# Fitting a helical minibinder to a Bacillus methyltransferase domain

A site built largely from β-strands poses a problem of shape and solvation: a binder must cover its nonpolar side chains without stranding their polar neighbors away from water. The site considered here belongs to a methyltransferase domain-containing protein from Bacillus, and the binder was a helical design of 73 residues. All structures and binding effects below were computed, and none is an experimental observation.

Target sequence: MIFGDVLEHLIDPWAVLGNIKPYVKETGSILASIPNIGHISIFESLLSGKWTYIQAGLLDKTHFRFFTLEEMKKTFHETGYKISQIEPIVFTTHYYEKMISKLAYVRSCMGIHHADLEEEARAYQYVIKAEKR

Starting binder: NLFLRLMNILTRTVLLMLKMLKDDGPVTQELKQQVQRVARDDFNKIVEETGAPLPEAYEELDKLLRMIEDYPN

The predicted pose of the binder on its target:
């Protein structure tokens, strides 16, 4: 069972994931593509004082929920799935790499735990494979 | 060009989905059709946001749909 950008359109994604479980075969997988709100372009937008809703991309105006990777994992876990694979769709530039380096320095200076910040800031989307538990 | 950037991201997403499906077994016609539905839905959002000219946009979609169809089983 394959889902595109579906979870962020829902008021209650926990209920939806729970409701589809009976329709997932015991040996089957859920495959989902989920935009990552932790991408460096979101930090760039915030630094510019902008949060512009659009119909596509990370700030799609039809999105009710925005997910970091940690929140994606939590959502699948809480709804009774085990994630077997997480793969990023990376989008970065030379300019973004400079911003990511500065962001990682700030995180370190402030003592904030996020060991994978740089990798997550490069990920525009994640593709997640999950099975029933 | 925003349209081409978003289509590149979509294409890479689709290829990754196909690879992850292939790791589990044959990529059946049914699975290819499911991936094509995702591709079409996301394409429609991309066109709506970017305002890309439809003839050029559909050329890119057609390339993506053929790539899915031709993916090794």
């Amino acid at each position: 069972m394959i889902f595109g950008d579906v979870l962020e359109h829902l008021i209650d994604p926990w209920a939806v994931l729970g409701n589809i479980k009976p329709y997932v075969k015991e040996t089957g997988s859920i495959l989902a593509s989920i935009p990552n709100i932790g991408h460096i372009s979101i930090f760039e937008s915030l630094l510019s004082g902008k949060w512009t809703y659009i119909q596509a991309g990370l700030l799609d105006k039809t999105h009710f929920r925005f997910f970091t990777l940690e929140e994606m994992k939590k959502t699948f876990h809480e709804t009774g799935y085990k994630i077997s694979q997480i793969e990023p769709i990376v989008f970065t530039t030379h300019y973004y790499e400079k911003m990511i380096s500065k962001l990682a320095y700030v995180r370190s200076c402030m003592g904030i735990h996020h060991a994978d910040l740089e990798e997550e800031a490069r990920a525009y989307q994640y593709v997640i494979k999950a099975e029933k538990r | 060009n925003l349209f081409l950037r978003l289509m590149n991201i979509l294409t890479r997403t689709v290829l990754l989905m196909l690879k992850m499906l292939k790791d589990d077994g044959p990529v059946t016609q049914e699975l290819k059709q499911q991936v094509q539905r995702v591709a079409r839905d996301d394409f429609n959002k991309i066109v709506e946001e970017t305002g890309a000219p439809l003839p050029e946009a559909y050329e890119e979609l057609d390339k993506l749909l053929r790539m899915i169809e031709d993916y090794p089983n």

Each round applied swaps to the parent, meaning the best design so far, and was judged against it. Swaps always refer to binder residues.

## Round 1: M20N/E48S

M20, on helix 1, lay against target L31, Q85, E87 and V127, while E48, on helix 2, grazed target Q55. The pair was predicted to be very harmful. N20 retained only L31, and S48 still grazed Q55, so lost nonpolar packing at position 20 was the likelier cause.

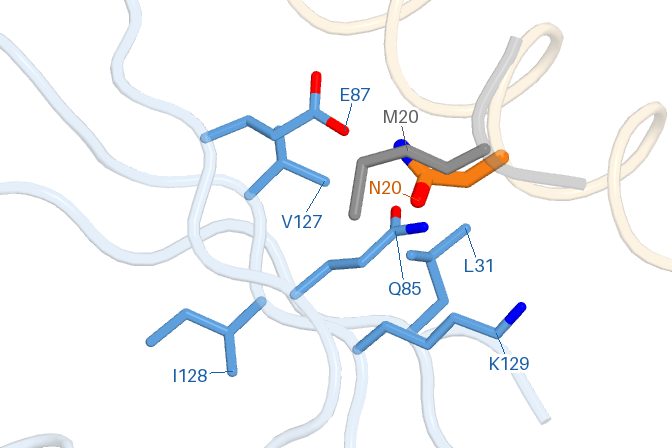
M20N is shown near target L31, Q85, E87 and V127, with the old side chain gray, the new one orange and target residues blue. Each close-up shows one of several predicted models, with close polar atoms joined by dashes; the text counts only contacts that most of the models share.

## Round 2: I9T/M17R/M20W

Along helix 1, I9 touched target Y124, M17 met target L31 and S33, and M20 covered the neighboring strands. Predicted affinity decreased sharply. The binder could not be placed reliably, leaving no contacts to explain the loss.

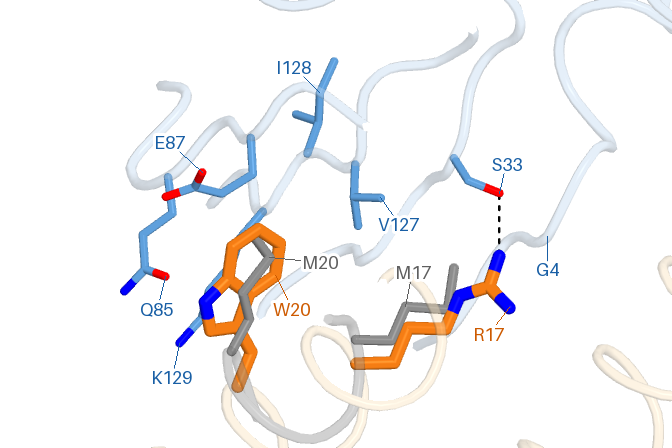
M20W and M17R are shown with target S33, Q85, E87 and V127.

## Round 3: L16Y/E48D/E49M

L16 rested on target E87, I89 and V127, E48 grazed target Q55, and E49 lay along the target's I54–A56 loop. The variant was a poorer predicted binder. Y16 and D48 kept their partners, while M49 exchanged Q55 for G57. Packing even grew elsewhere, so the contacts offered no clear explanation.

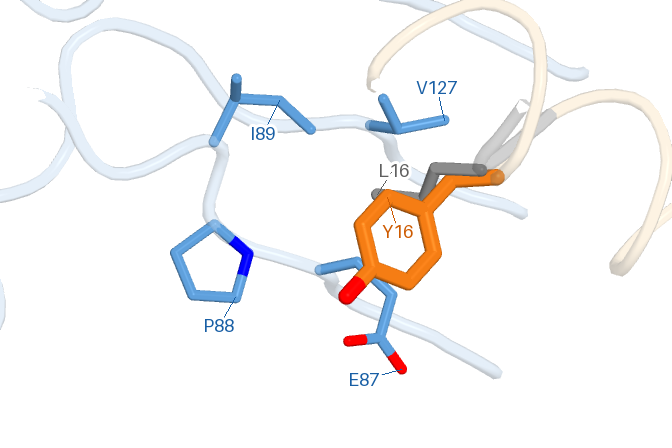
L16Y is shown with target E87, I89 and V127.

## Round 4: R5V/I9M/V35W

R5 touched target F91 and I9 touched target Y124, whereas V35 had no lasting partner. These swaps were predicted to weaken binding greatly. V5 kept F91, M9 added target I89 and F91, and W35 reached target I2, but binder L16 lost I89. The added bulk may have shifted the helices.

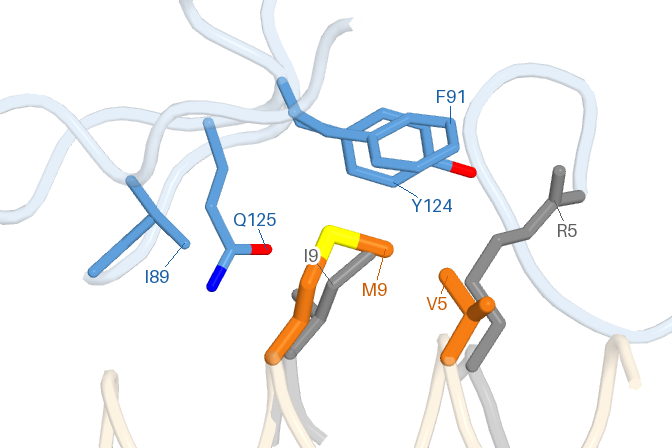
I9M and R5V are shown with target I89, F91 and Y124.

## Round 5: I9Y/M17L/E48F

In the parent, I9 met target Y124, M17 met target L31 and S33, and E48 brushed target Q55. The combination was predicted to be strongly deleterious. No dependable binding geometry emerged, so the cause remained open.

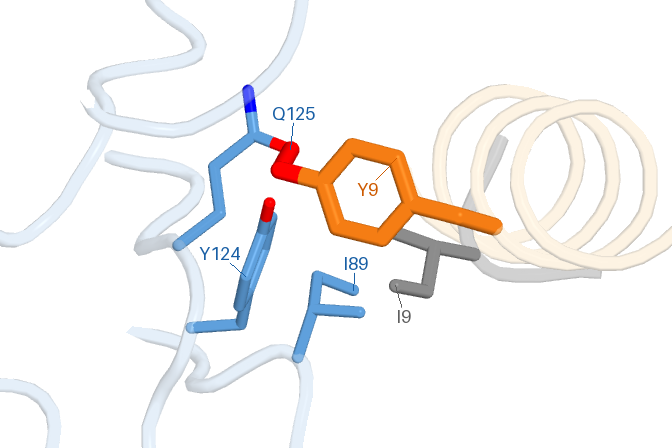
I9Y is shown with target I89, Y124 and Q125.

## Round 6: I9H/E48L

I9 leaned on target Y124, and E48 just reached target Q55. Predicted affinity decreased steeply. H9 kept Y124 and hydrogen-bonded to target Q125, but L48 had no stable contact and binder R5 lost target F91. The new bond perhaps failed to repay the cost of desolvating a polar ring.

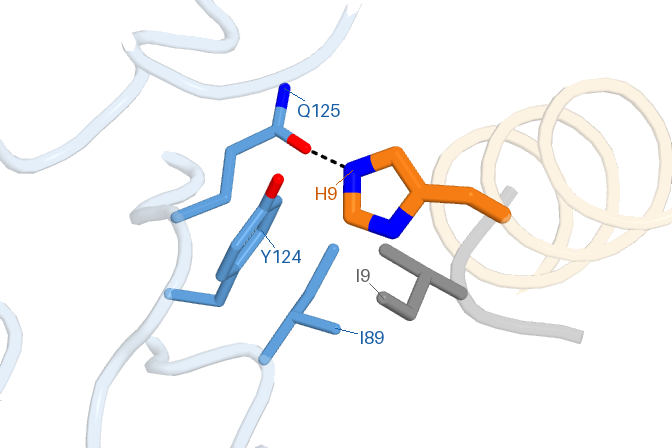
I9H is shown with target I89, Y124 and Q125.

## Round 7: M17R/M20L/Q34R

Both methionines touched target L31 and nearby strand residues, while Q34 had no consistent contact. This was a much poorer predicted binder. R17 hydrogen-bonded to target S33 but left L31, L20 held only L31, and R34 skimmed target I2. Reduced coverage of the strands probably contributed.

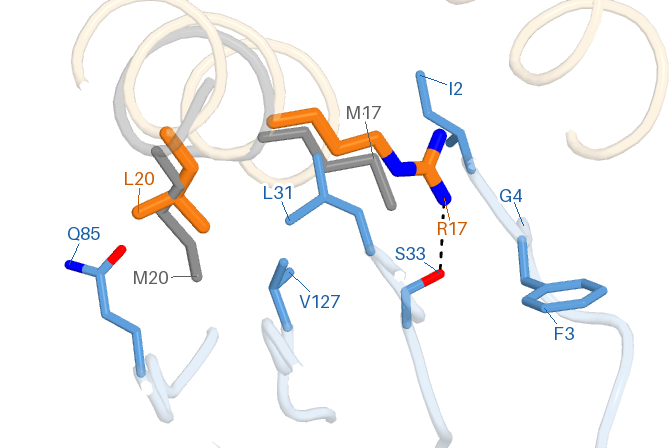
M20L and M17R are shown with target L31, S33, Q85 and V127.

## Round 8: R12F/L16F

R12 lay on target I89 and hydrogen-bonded to the backbone of target V90, and L16 covered target E87, I89 and V127. The swaps were predicted to be very harmful. Both rings kept the old packing partners, but F12 could not make the backbone bond, a plausible source of the loss.

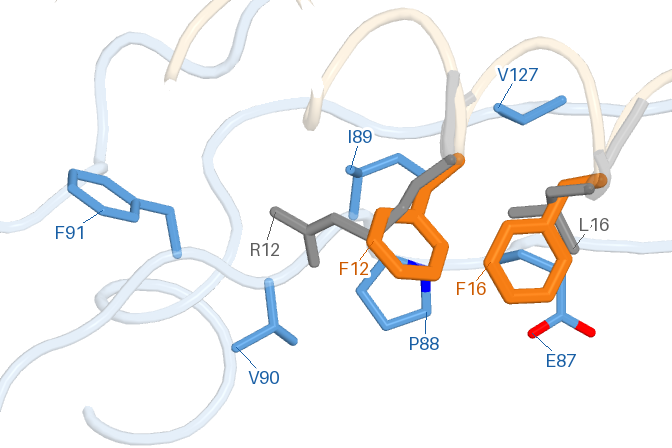
L16F and R12F are shown with target E87, I89, V90 and V127.

## Round 9: R12M/M20N/D42K

R12 engaged target I89 and V90, M20 sat among target L31, Q85, E87 and V127, and D42 lacked a regular partner. Predicted affinity decreased greatly. The modelled complex was too uncertain to interpret, although M20N had also accompanied a large loss in round 1.

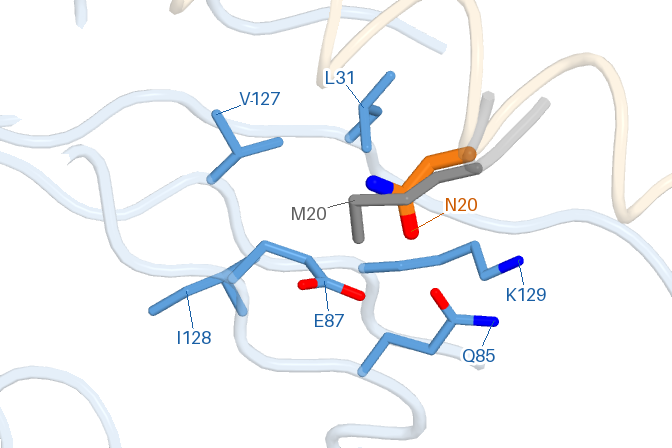
M20N is shown with target L31, Q85, E87 and V127.

## Round 10: R5Y/D24N/D42I

R5 touched target F91, D24 formed a salt bridge with target K129, and D42 made no lasting contact. The set was predicted to be highly deleterious. No reliable placement was found, so blaming the lost charge at position 24 would be conjecture.

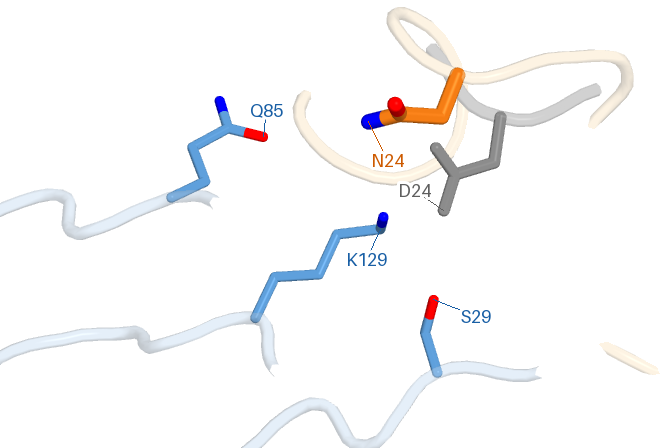
D24N is shown with target S29, Q85 and K129.

## Round 11: V38I/E48F

On helix 2, V38 had no stable partner and E48 brushed target Q55. The pair was predicted to weaken binding. I38 remained unengaged and F48 settled against Q55, which did not explain the decline.

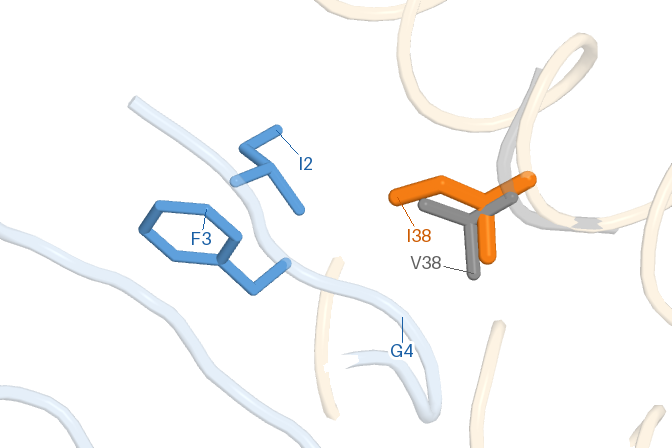
V38I is shown with target I2, F3 and G4.

## Round 12: L2W/R5I/L21I

L2 made no persistent contact, R5 touched target F91, and L21 touched target L31. The swaps were predicted to be beneficial, and this design became the parent. W2 and binder I9 joined I5 around F91, while I21 kept L31. A nonpolar cluster around that ring plausibly helped, even though binder D24 now lay near the like-charged target E131. No swap was tested alone.

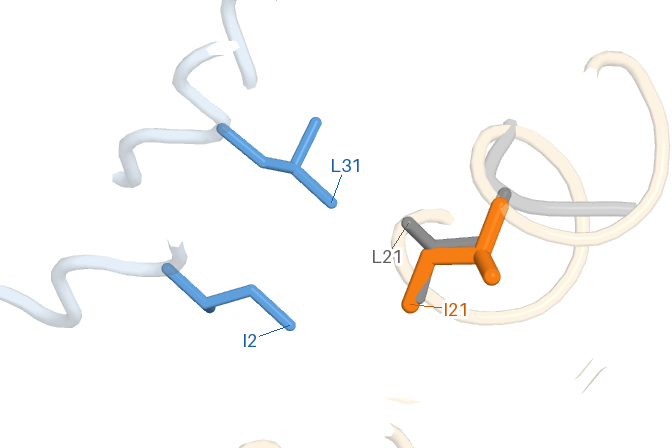
L21I is shown with target I2 and L31.

## Round 13: R12M/T13E

In the new parent, R12 and T13 both touched target I89, and R12 also bonded to the target's V90 backbone. Predicted affinity decreased. Both replacements kept I89, and E13 hydrogen-bonded to target S33. However, the V90 bond vanished, as did one from binder Q34 to the target's I2 backbone, and these losses may have outweighed the gain.

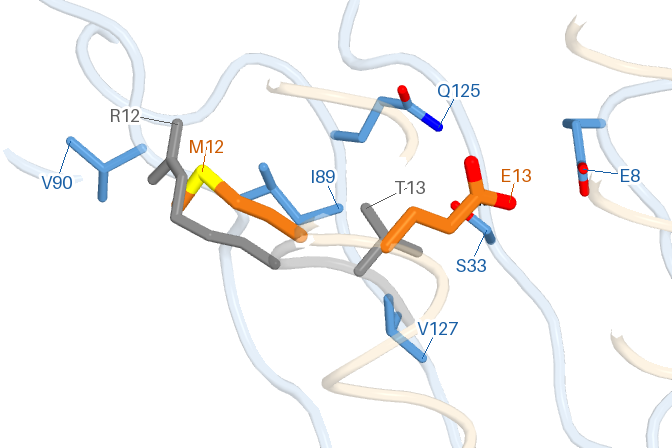
T13E and R12M are shown with target S33, I89 and V90.

## Round 14: L16A/D23S

L16 covered target E87, I89 and V127, while D23 only skimmed target Q85 and K129. The pair was predicted to strengthen binding and was carried forward into the parent. A16 kept E87 and V127, S23 hydrogen-bonded to Q85 and K129, and binder Q34 lost target I2. The new bonds may have helped, or alanine may have let the helix sit closer.

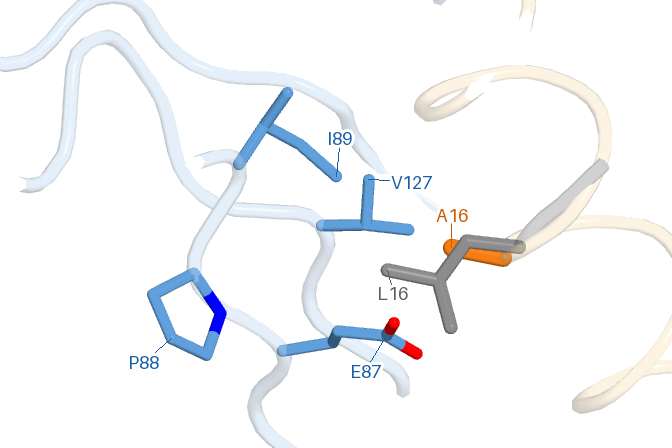
L16A is shown with target E87, I89 and V127.

## Round 15: N8G/E59K

Neither N8 on helix 1 nor E59 on helix 3 consistently touched the target. The swaps were predicted to be neutral and were not kept. The replacements also stayed out of the interface, which probably explained the tolerance, although binder M20 lost a backbone hydrogen bond to target K129.

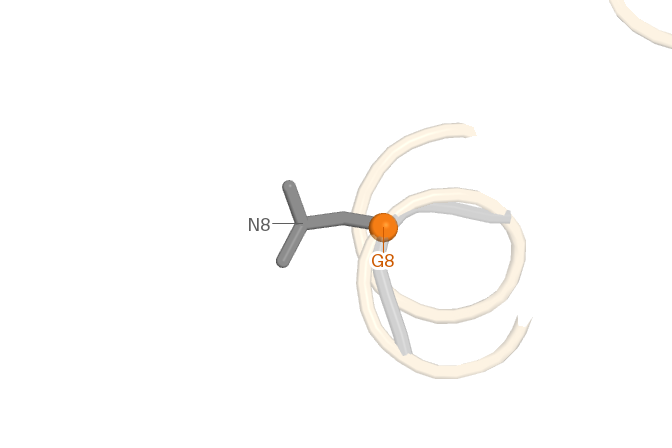
N8G is shown with no target residue near enough to draw.

## Round 16: I5R/R12Y/E49V

I5 touched target F91, R12 engaged target I89 and V90, and E49 lay along target I54–A56, hydrogen-bonding to that loop's backbone. The result was a far poorer predicted binder. R5 kept F91, but Y12 merely grazed I89 and V49 grazed I54. Binder W2 also lost F91, and binder I9 lost I89. Without the backbone bonds, both helices probably sat more loosely.

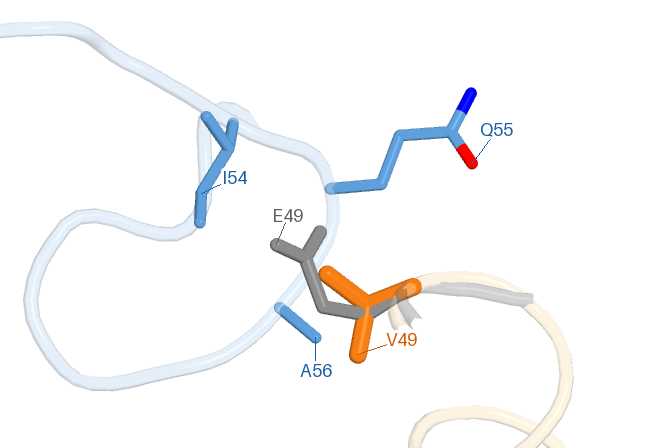
E49V is shown with target I54, Q55 and A56.

## Round 17: I9Q/R37Q

I9 nestled among target I89, F91 and Y124, while R37 had no lasting partner. Predicted affinity decreased sharply. Q9 retained only F91 and Q37 stayed unengaged, suggesting that a polar amide suited this nonpolar patch poorly.

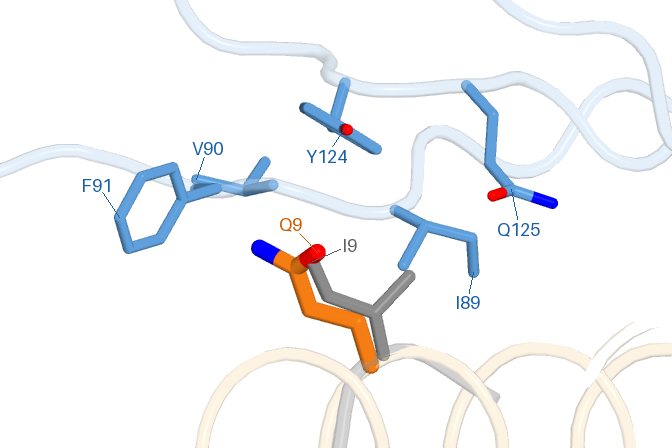
I9Q is shown with target I89, F91 and Y124.

## Round 18: R12L/A16K/D24S

R12 engaged target I89 and V90, A16 touched target E87 and V127, and D24 bonded to target S29 and K129. The set was predicted to be harmful. K16 gained a salt bridge with E87, but L12 lost the V90 bond and S24 made only a hydrogen bond to K129. The new ion pair apparently did not compensate.

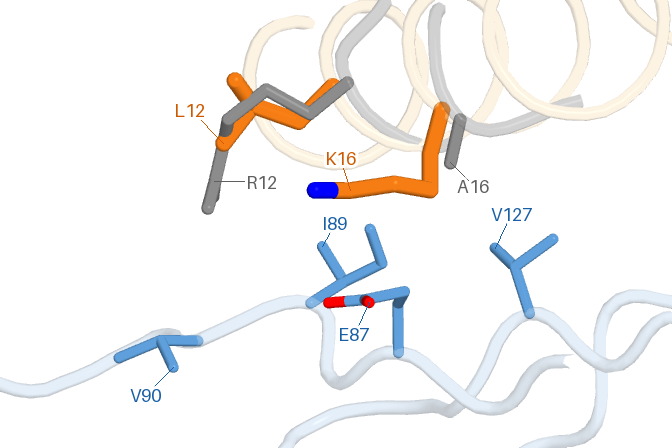
A16K and R12L are shown with target E87, I89, V90 and V127.

## The resulting design

The best predicted binder came from round 14 and carried L2W/R5I/L16A/L21I/D23S. Its interface was modelled with confidence.

Final binder: NWFLILMNILTRTVLAMLKMIKSDGPVTQELKQQVQRVARDDFNKIVEETGAPLPEAYEELDKLLRMIEDYPN

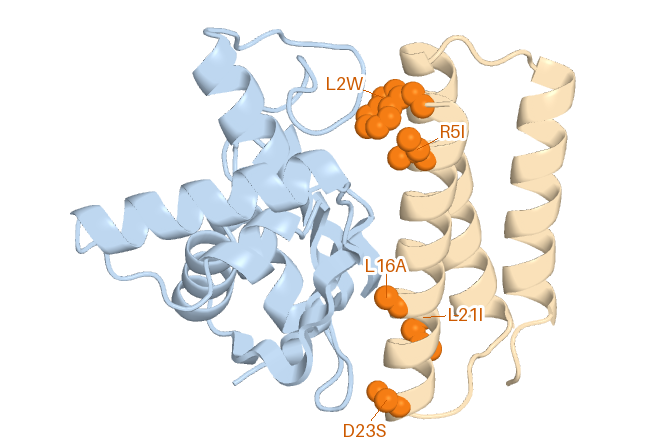
The final complex is shown with the target pale blue, the binder pale orange and side chains that differ from the start as orange spheres.

## What this target wants from a binder

Because swaps came in groups, preferences at single positions are inferences. The predictions favored an interface carried mainly by helix 1, with nonpolar W2, I5 and I9 gathered around target F91, and M17, M20 and I21 over target L31. Every variant that replaced I9, M17 or M20 fared far worse, even with a nonpolar substitute, so shape probably mattered as well as hydrophobicity.

The favored polar residues had specific partners on the target: R12 with the V90 backbone, T13 with Q125, S23 with Q85 and K129, D24 with S29 and K129, and E49 on helix 2 with the Q55 and A56 backbone. At position 16, a small alanine was favored in combination with S23.

The predictions argued against combinations that put bulky residues at 16, polar residues at 9 or 20, or nonpolar residues in place of R12 or E49. They favored keeping this packing and these bonds intact, since a new contact elsewhere often failed to make up for disturbing them.